Q: What is the target, and where is its site?

A: It is a DUF1840 domain-containing protein from Pseudomonadota. The site spans strands near its N-terminus and the neighbouring loops.

Q: The target sequence is: MMIVFRSEVGPDIMMFDEVAQHMMELMAKEKAGRGVVTVEQLPEAIARLKAAVAADRALHSESQSGDDGENQAPRVGTAQRALPLIELLEISLARQKPVLWGV

The starting binder, a 118-residue nanobody, is: QVQLQESGGGLVQAGGSLRLSCAASGTFIIIILMGWYRQAPGKERELVAGITDRGATAYADSVKSRFTISRDNAKNTVYLQMNSLKPEDTAVYYCAAKTLANPSRRYWGQGTQVTVSS

Predicted complex (target, then binder):
Amino acid sequence: MMIVFRSEVGPDIMMFDEVAQHMMELMAKEKAGRGVVTVEQLPEAIARLKAAVAADRALHSESQSGDDGENQAPRVGTAQRALPLIELLEISLARQKPVLWGV
Amino acid sequence: QVQLQESGGGLVQAGGSLRLSCAASGTFIIIILMGWYRQAPGKERELVAGITDRGATAYADSVKSRFTISRDNAKNTVYLQMNSLKPEDTAVYYCAAKTLANPSRRYWGQGTQVTVSS
Repeated sequence: MMIVFRSEVGPDIMMFDEVAQHMMELMAKEKAGRGVVTVEQLPEAIARLKAAVAADRALHSESQSGDDGENQAPRVGTAQRALPLIELLEISLARQKPVLWGV
Repeated sequence: QVQLQESGGGLVQAGGSLRLSCAASGTFIIIILMGWYRQAPGKERELVAGITDRGATAYADSVKSRFTISRDNAKNTVYLQMNSLKPEDTAVYYCAAKTLANPSRRYWGQGTQVTVSS
């Protein structure tokens, strides 16, 4: 199943259900097929996702420097998939619009 | 009602390519999400790729970089370009869609067989 995060402003962000539920958990939202990040909630949601991305990058950077410093793009962690969603949330905060899913 | 018609399946050698099509039809339909699922014998149906009416896409990790989903909004049609096919891609491929009028419901096509031989 796919979940689409949508705002009046900015692009759709589509994720598979398992990844999307992880994003909901990170944003301190219920893992549900329908929901909203209100304008008042956007700053905290953005901060939570950014912290998760930073933690995930530190973990993967540490692992990469130990074993696989040379070839392909680094293994992408689940939190790093939050980057396009963070961008949507930031655009939505700037334009004072909520972000919804399941609609 | 929404009706989905898949085409383009068939038998192909490993390393080859196929292009699947799915045309959506119906009275007063606005399609907001279309995608491709596949089901191999003895396995659960899995999402392969999806595309929104605004052009955002997502892919299963197993097909990333090899498959490309696209849509022709004027024809209410989505395509799945499948390159570098492997025997593991053998499955029945199903088109699915969601409409603006009934966003909680998913509509399914009848499926098209894709068989990749070595």

How should I read the results?

A: All structures and binding outcomes here are computed, and none is measured. Numbering runs sequentially along each chain, without an antibody scheme, and residues belong to the binder unless marked as the target's. Each round mutates the incumbent, the best design so far.

Q: Does Lys98→Val, in CDR3, enhance binding?

A: The starting design has no reliable placement on the target, so Lys98 has no assignable partners. The mutation reduces predicted binding and is dropped. The variant cannot be placed either, so contacts offer no explanation.

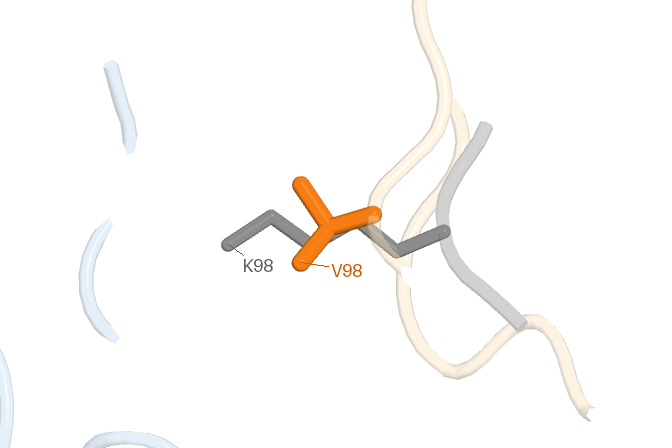
Lys98→Val, with no target residue near enough to draw; close-ups show old side chains in gray, new ones in orange and target residues in blue. Dashes in these pictures mark polar contacts in a single prediction; the text follows the consensus of the predictions, so the two can differ.

Q: Are Leu33→Pro in CDR1 and Ser104→Asp in CDR3 tolerated without loss of affinity?

A: Neither old residue has defined contacts. Predicted affinity even improves, making this the incumbent. Pro33 grazes target Val4, Met14 and Val103, while Asp104 forms a salt bridge with target Arg34. A stiffer CDR1, the charge pairing or both may help.

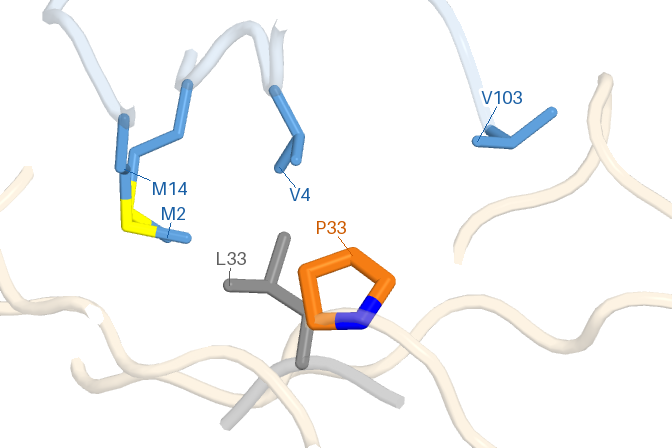
Leu33→Pro with target Met2, Val4, Met14 and Val103.

Q: Give me a call on Arg54→Ile with Tyr59→Glu, in CDR2: keep, cut, or indifferent?

A: Arg54 forms a salt bridge with target Asp12, hydrogen-bonds to the backbone of target Ser7 and lies against target Arg6 despite their like charges. Tyr59 brushes target Phe16. Cut; predicted binding worsens greatly, with no dependable placement. Isoleucine cannot make arginine's polar bonds, a likely cost, though Glu59 may contribute.

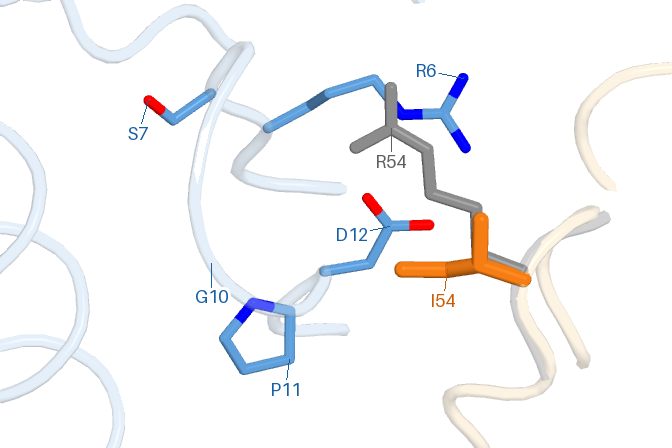
Arg54→Ile overlaid on the earlier pose, with target Arg6, Ser7 and Asp12.

Q: Predict the effect of Arg54→Asp with Ala56→Leu on complex formation.

A: Both old CDR2 residues contact target Asp12. Complex formation is predicted to be strongly disfavoured, and no clear binding mode emerges. Aspartate would put a negative charge beside target Asp12, plausibly turning attraction into repulsion. Leucine's share cannot be separated.

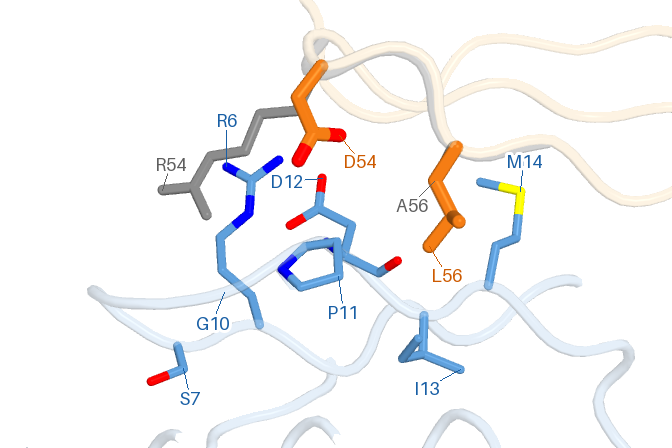
Arg54→Asp and Ala56→Leu overlaid on the earlier pose, with target Arg6, Pro11 and Asp12.

Q: Would you expect Arg54→Glu with Ala58→Leu to loosen the binder's hold?

A: Arg54 pairs with target Asp12, and Ala58, also in CDR2, nestles against target Met14 and Phe16. Yes, the modelled hold loosens sharply, leaving the placement uncertain. The longer acid probably meets the same repulsion, and leucine may overfill alanine's space.

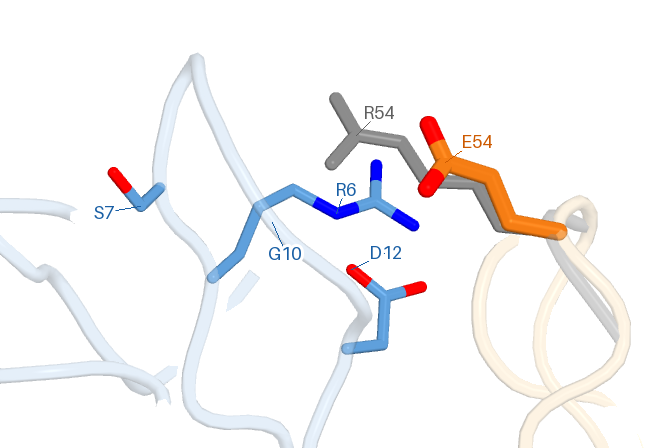
Arg54→Glu overlaid on the earlier pose, with target Arg6, Ser7 and Asp12.

Q: Does Ile32→Asn, in CDR1, enhance binding?

A: Ile32 rests on target Val103. No, it reduces predicted binding, and the variant has no convincing pose. A polar amide is probably a poor substitute for hydrocarbon against valine.

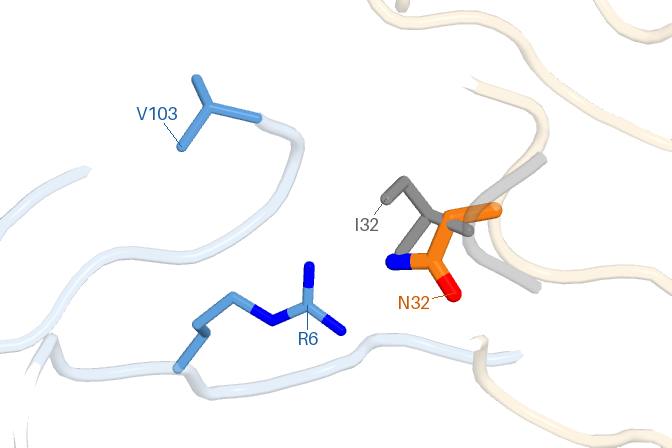
Ile32→Asn with target Arg6 and Val103.

Q: Is Lys98→Val with Arg106→Tyr, both in CDR3, tolerated without loss of affinity?

A: Lys98 just reaches target Gly102, and Arg106 lies against target Met1. Yes, predicted affinity improves, and both mutations are carried forward. Tyr106 contacts target Met1 and Met2 and hydrogen-bonds to the latter's backbone, while Val98 has no consistent partner. Pro33 gains contact with target Met2, and Ala60 leaves target Phe16. Tyrosine's contacts suggest a reason, but valine, unhelpful alone earlier, could act differently in this background.

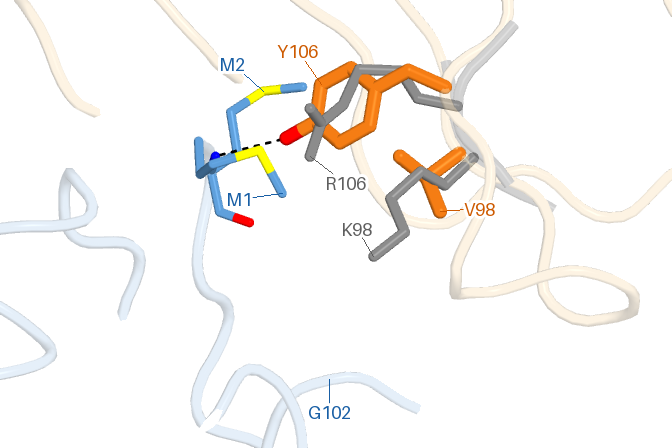
Arg106→Tyr and Lys98→Val with target Met1, Met2 and Gly102.

Q: Keep, cut, or indifferent on Asp104→Gly with Tyr106→Arg?

A: Asp104 pairs with target Arg34, and Tyr106 holds the target's first two methionines. Cut; predicted binding worsens. Gly104 makes no lasting contact and Arg106 only skims target Met1, although Pro103 now meets target Val103. Giving up the salt bridge, packing and backbone bond together probably outweighs that gain.

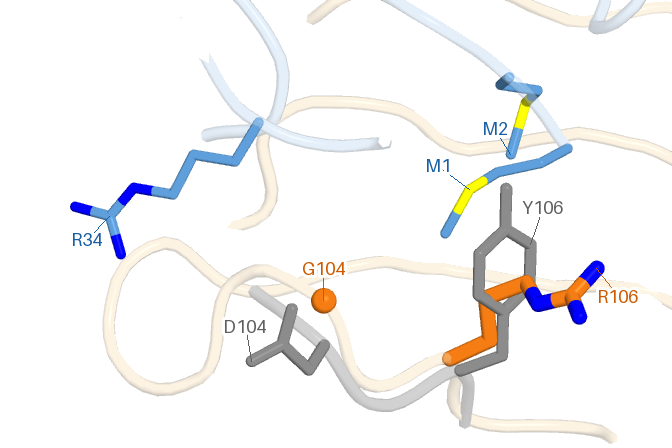
Tyr106→Arg and Asp104→Gly with target Met1, Met2 and Arg34.

Q: What do you predict for complex formation with Thr52→Gln and Pro103→Tyr?

A: Thr52, in CDR2, fits among target Val4, Asp12 and Met14, hydrogen-bonding to the aspartate. Pro103, in CDR3, lightly touches target Arg34 and Gly102. Complex formation is predicted to be strongly disfavoured, with no trustworthy pose. Glutamine may be too long for threonine's niche, and replacing proline may reshape CDR3.

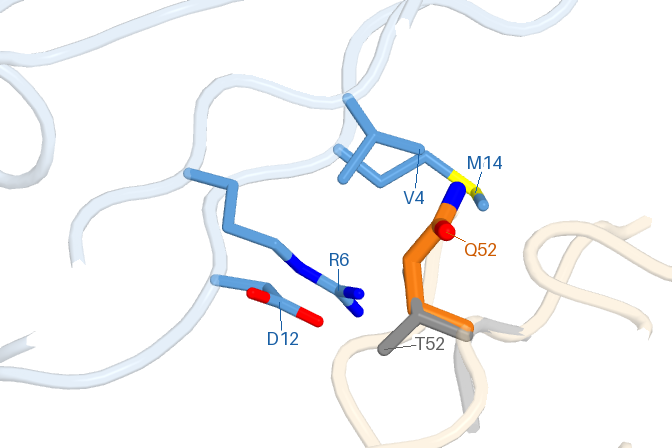
Thr52→Gln overlaid on the earlier pose, with target Val4, Asp12 and Met14.

Q: Would you expect Ile32→Leu to loosen the hold?

A: In this incumbent, Ile32 leans on target Arg6. Yes, the predicted hold loosens. Leu32 contacts target Val103 instead. Since both side chains are hydrophobic and equal in size, isoleucine's branching near the backbone seems to matter too.

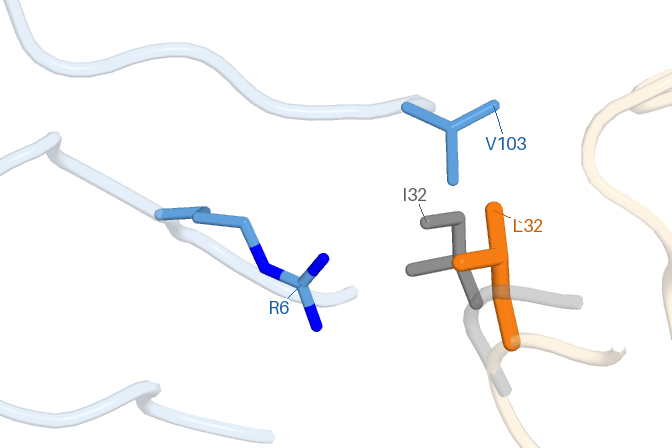
Ile32→Leu with target Arg6 and Val103.

Q: Does Asp104→Glu with Tyr106→Glu enhance binding?

A: Asp104 has its salt bridge to target Arg34, and Tyr106 covers target Met1 and Met2. No, predicted binding is about the same, so the incumbent stays. Glu104 trades the bridge for contact with target Gly33. Glu106 still touches target Met1 and bonds to the backbone of target Met2. Pro33, Leu100 and Pro103 gain packing against target Val4, Val103 and Arg34, respectively, which may offset the losses.

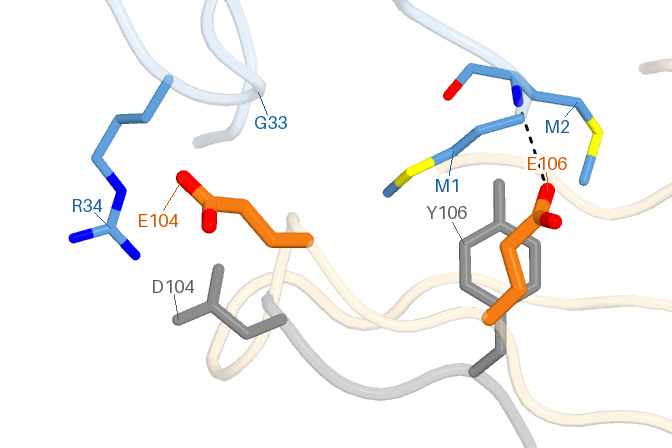
Tyr106→Glu and Asp104→Glu with target Met1, Met2, Gly33 and Arg34.

Q: Is Ile51→Leu, in CDR2, tolerated without loss of affinity?

A: Ile51 makes only glancing contact with target Met14. No, predicted affinity falls steeply. Leu51 touches that residue just as lightly, and Pro33 gains contact with target Val4, so the contacts do not explain it. Perhaps isoleucine supports the shape of CDR2.

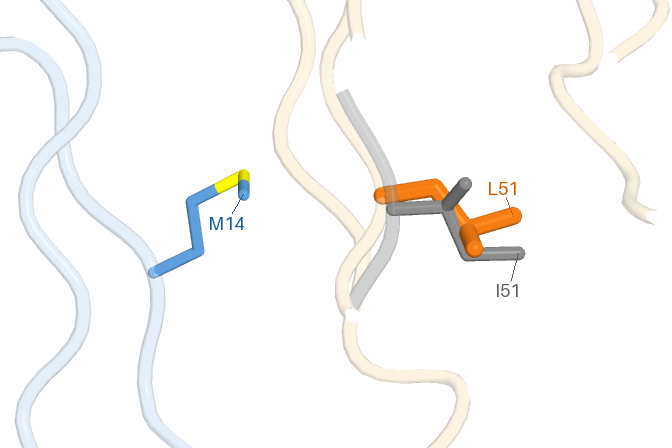
Ile51→Leu with target Met14.

Q: What is your call on Asp53→Gln in CDR2 with Ala96→Trp in CDR3?

A: Asp53 forms a salt bridge with target Arg6, though it sits near the like-charged target Asp12. Ala96 scarcely reaches target Met2. Cut; predicted binding is far worse, and the placement becomes unclear. Neutral glutamine cannot keep the bridge, and tryptophan may be too bulky; either could be responsible.

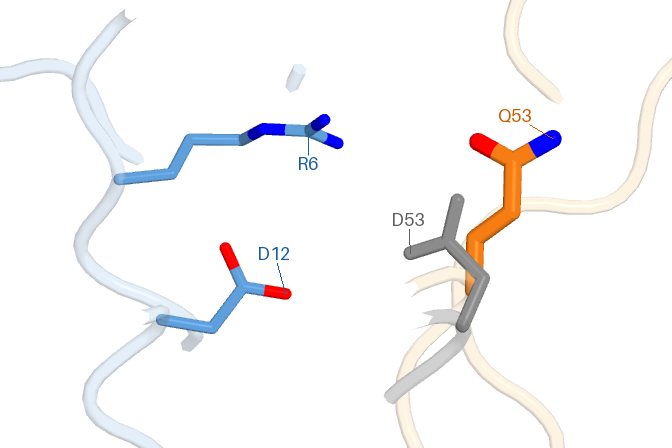
Asp53→Gln with target Arg6 and Asp12.

Q: Predict how Arg54→Phe with Ala58→Leu affects complex formation.

A: Arg54 engages target Arg6, Ser7 and Asp12, while Ala58 sits against target Met14 and Phe16. The complex is predicted to be heavily disfavoured, with no settled arrangement. Every replacement tried at 54 removes the positive charge, a plausible common cause, but each comes with a second mutation.

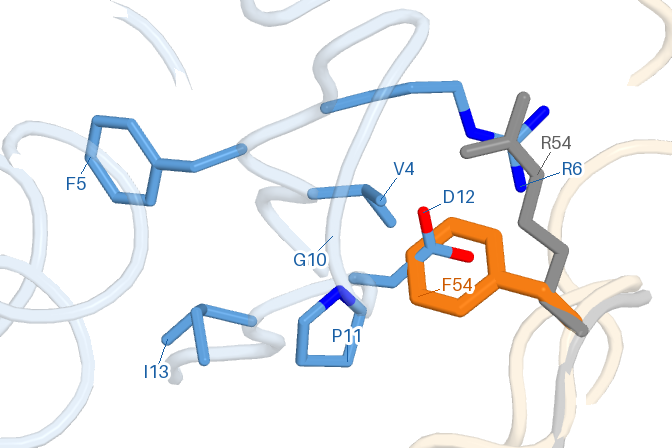
Arg54→Phe overlaid on the earlier pose, with target Arg6, Pro11 and Asp12.

Q: Would you expect Ala56→Phe to loosen the hold?

A: Ala56 touches target Asp12. No, the modelled hold tightens, and this becomes the incumbent. Phe56 spans target Pro11 and Asp12, and aromatic rings often pack well against proline, which likely helps here. Elsewhere, Ile32 and Pro33 gain contact with target Val4, and framework Tyr37 hydrogen-bonds to target Asp17. Framework Leu47 leaves target Met2, and Asp104 loses its salt bridge with target Arg34.

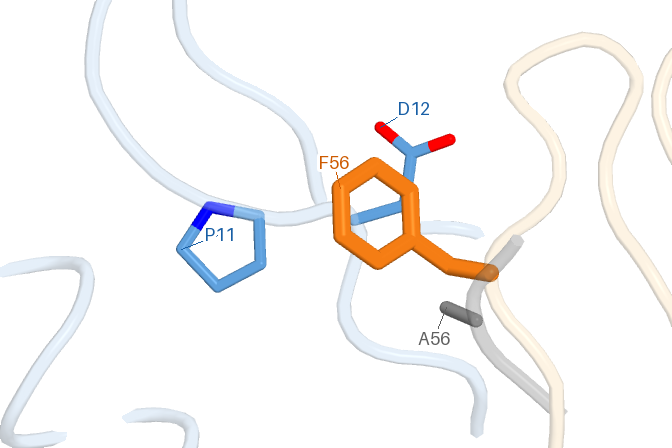
Ala56→Phe with target Pro11 and Asp12.

Q: Does Ile32→Asn with Leu100→Ser enhance binding?

A: Ile32 now rests on target Val4. Leu100, in CDR3, contacts target Val103 and hydrogen-bonds through its own backbone to target Arg34. No, predicted binding drops. Ser100 keeps that bond but loses the packing, and Asn32 only grazes target Val4, Arg6 and Val103. Both valines probably prefer nonpolar partners.

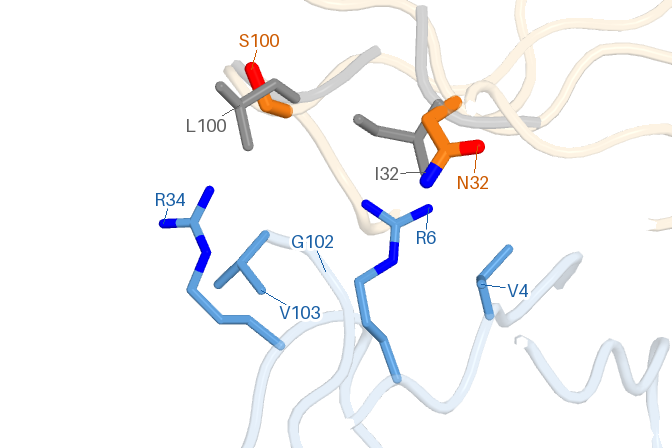
Leu100→Ser and Ile32→Asn with target Val4, Arg34 and Val103.

Q: Are Ile51→Arg and Asp104→His tolerated without loss of affinity?

A: Ile51 brushes target Met14, and Asp104 now hydrogen-bonds to the backbone of target Gly33. No, the predicted loss is large. Arg51 still brushes the methionine, while His104 merely skims target Met1 and Gly33. Tyr37, Ala58 and Val98 lose contacts with target Asp17, Phe16 and Met2, respectively, though Leu47 regains target Met2. Such scattered changes suggest a shifted binder, which either mutation might cause.

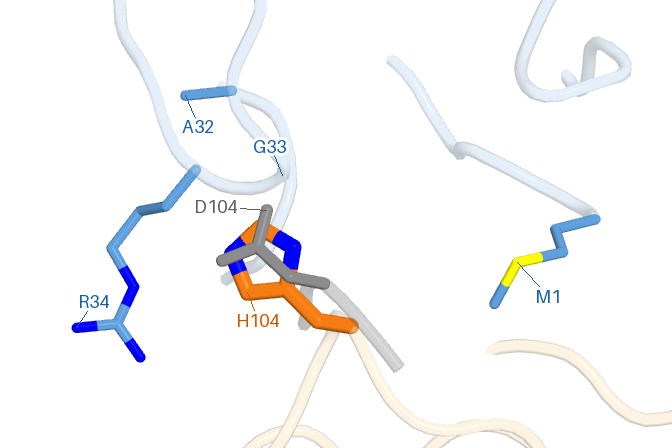
Asp104→His with target Met1, Gly33 and Arg34.

Q: Keep, cut, or indifferent on Met34→Val with Phe56→Lys?

A: Met34, in CDR1, has marginal contact with target Met2, and Phe56 covers target Pro11 and Asp12. Cut; computed binding worsens greatly, without a reliable pose. Lysine might in principle pair with the aspartate, but it gives up the ring's packing, and valine may disturb the support beneath CDR1.

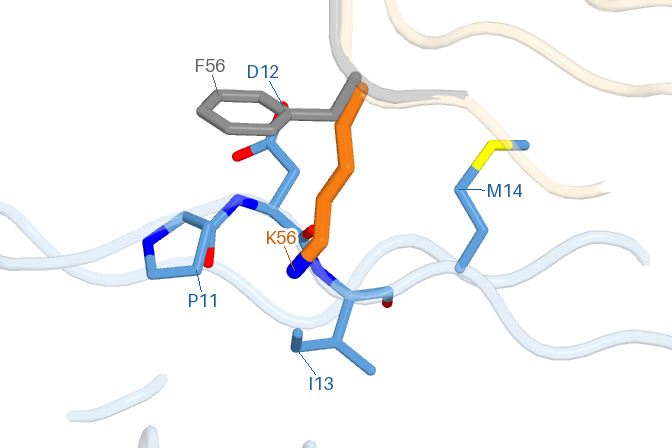
Phe56→Lys overlaid on the earlier pose, with target Pro11, Asp12 and Met14.

Q: What do you predict for complex formation with Pro103→Tyr and Asp104→Thr?

A: Pro103 lies against target Gly33 and Arg34, and Asp104 bonds to that glycine's backbone. Formation is predicted to be strongly disfavoured. Tyr103 contacts target Arg34 and Gly102, but Thr104 has no stable partner. Ile32 leaves target Val4, Val98 gives way to Leu47 on target Met2, and Tyr37 switches its hydrogen bond from target Asp17 to the backbone of target Met1. An altered CDR3 turn may displace the wider interface.

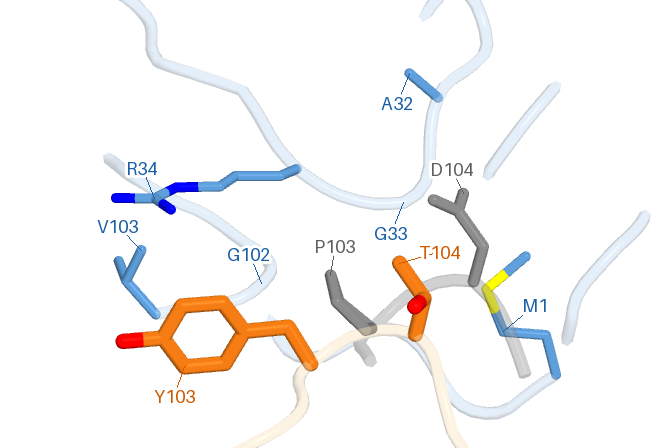
Pro103→Tyr and Asp104→Thr with target Gly33, Arg34 and Gly102.

Q: Which design comes out best overall?

A: The one carrying Leu33→Pro, Ala56→Phe, Lys98→Val, Ser104→Asp and Arg106→Tyr. It is predicted to bind far better than the start, with moderate confidence in its interface.

Its sequence is: QVQLQESGGGLVQAGGSLRLSCAASGTFIIIIPMGWYRQAPGKERELVAGITDRGFTAYADSVKSRFTISRDNAKNTVYLQMNSLKPEDTAVYYCAAVTLANPDRYYWGQGTQVTVSS

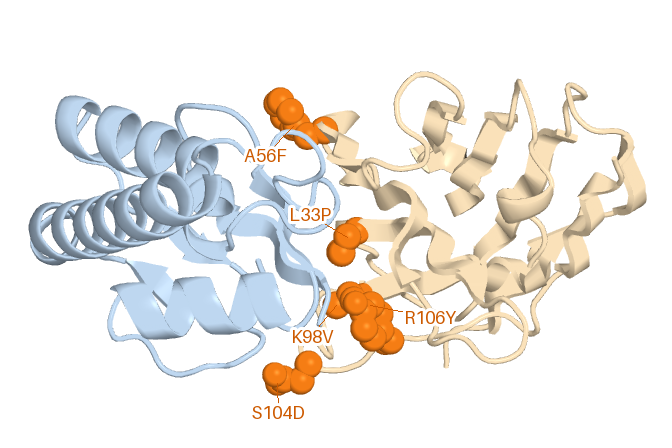
The final complex, with the target pale blue, the binder pale orange and side chains that differ from the start as orange spheres.

Q: What does this target want from a binder?

A: The predictions favour a CDR2 that complements two opposite charges: Asp53 facing target Arg6, and Arg54 facing target Asp12. Around them belong a compact hydrogen-bonding Thr52, an aromatic ring at 56 against target Pro11, and probably a small residue at 58 beside target Met14 and Phe16. Of these, only the ring's benefit is isolated by a single mutation.

They also favour nonpolar cover for target Met2, Val4 and Val103, supplied by Ile32, Pro33, Val98 and Leu100. Pro103 and Asp104 fit the target loop at Gly33 and Arg34, although a salt bridge there appears dispensable. Position 106 seems to need a hydrogen bond to the target's N-terminal backbone, which tyrosine and glutamate both provide. In the best design, Tyr106 also joins Tyr37 in bonding to target Asp17, while Leu47 rests on target Phe16.

The predictions argue against losing the CDR2 charge pairs, putting polar residues against the valines, or replacing Pro103 with tyrosine. Even conservative swaps deserve caution: leucine in place of isoleucine lowers predicted binding at 32, and greatly at 51, which hardly meets the target.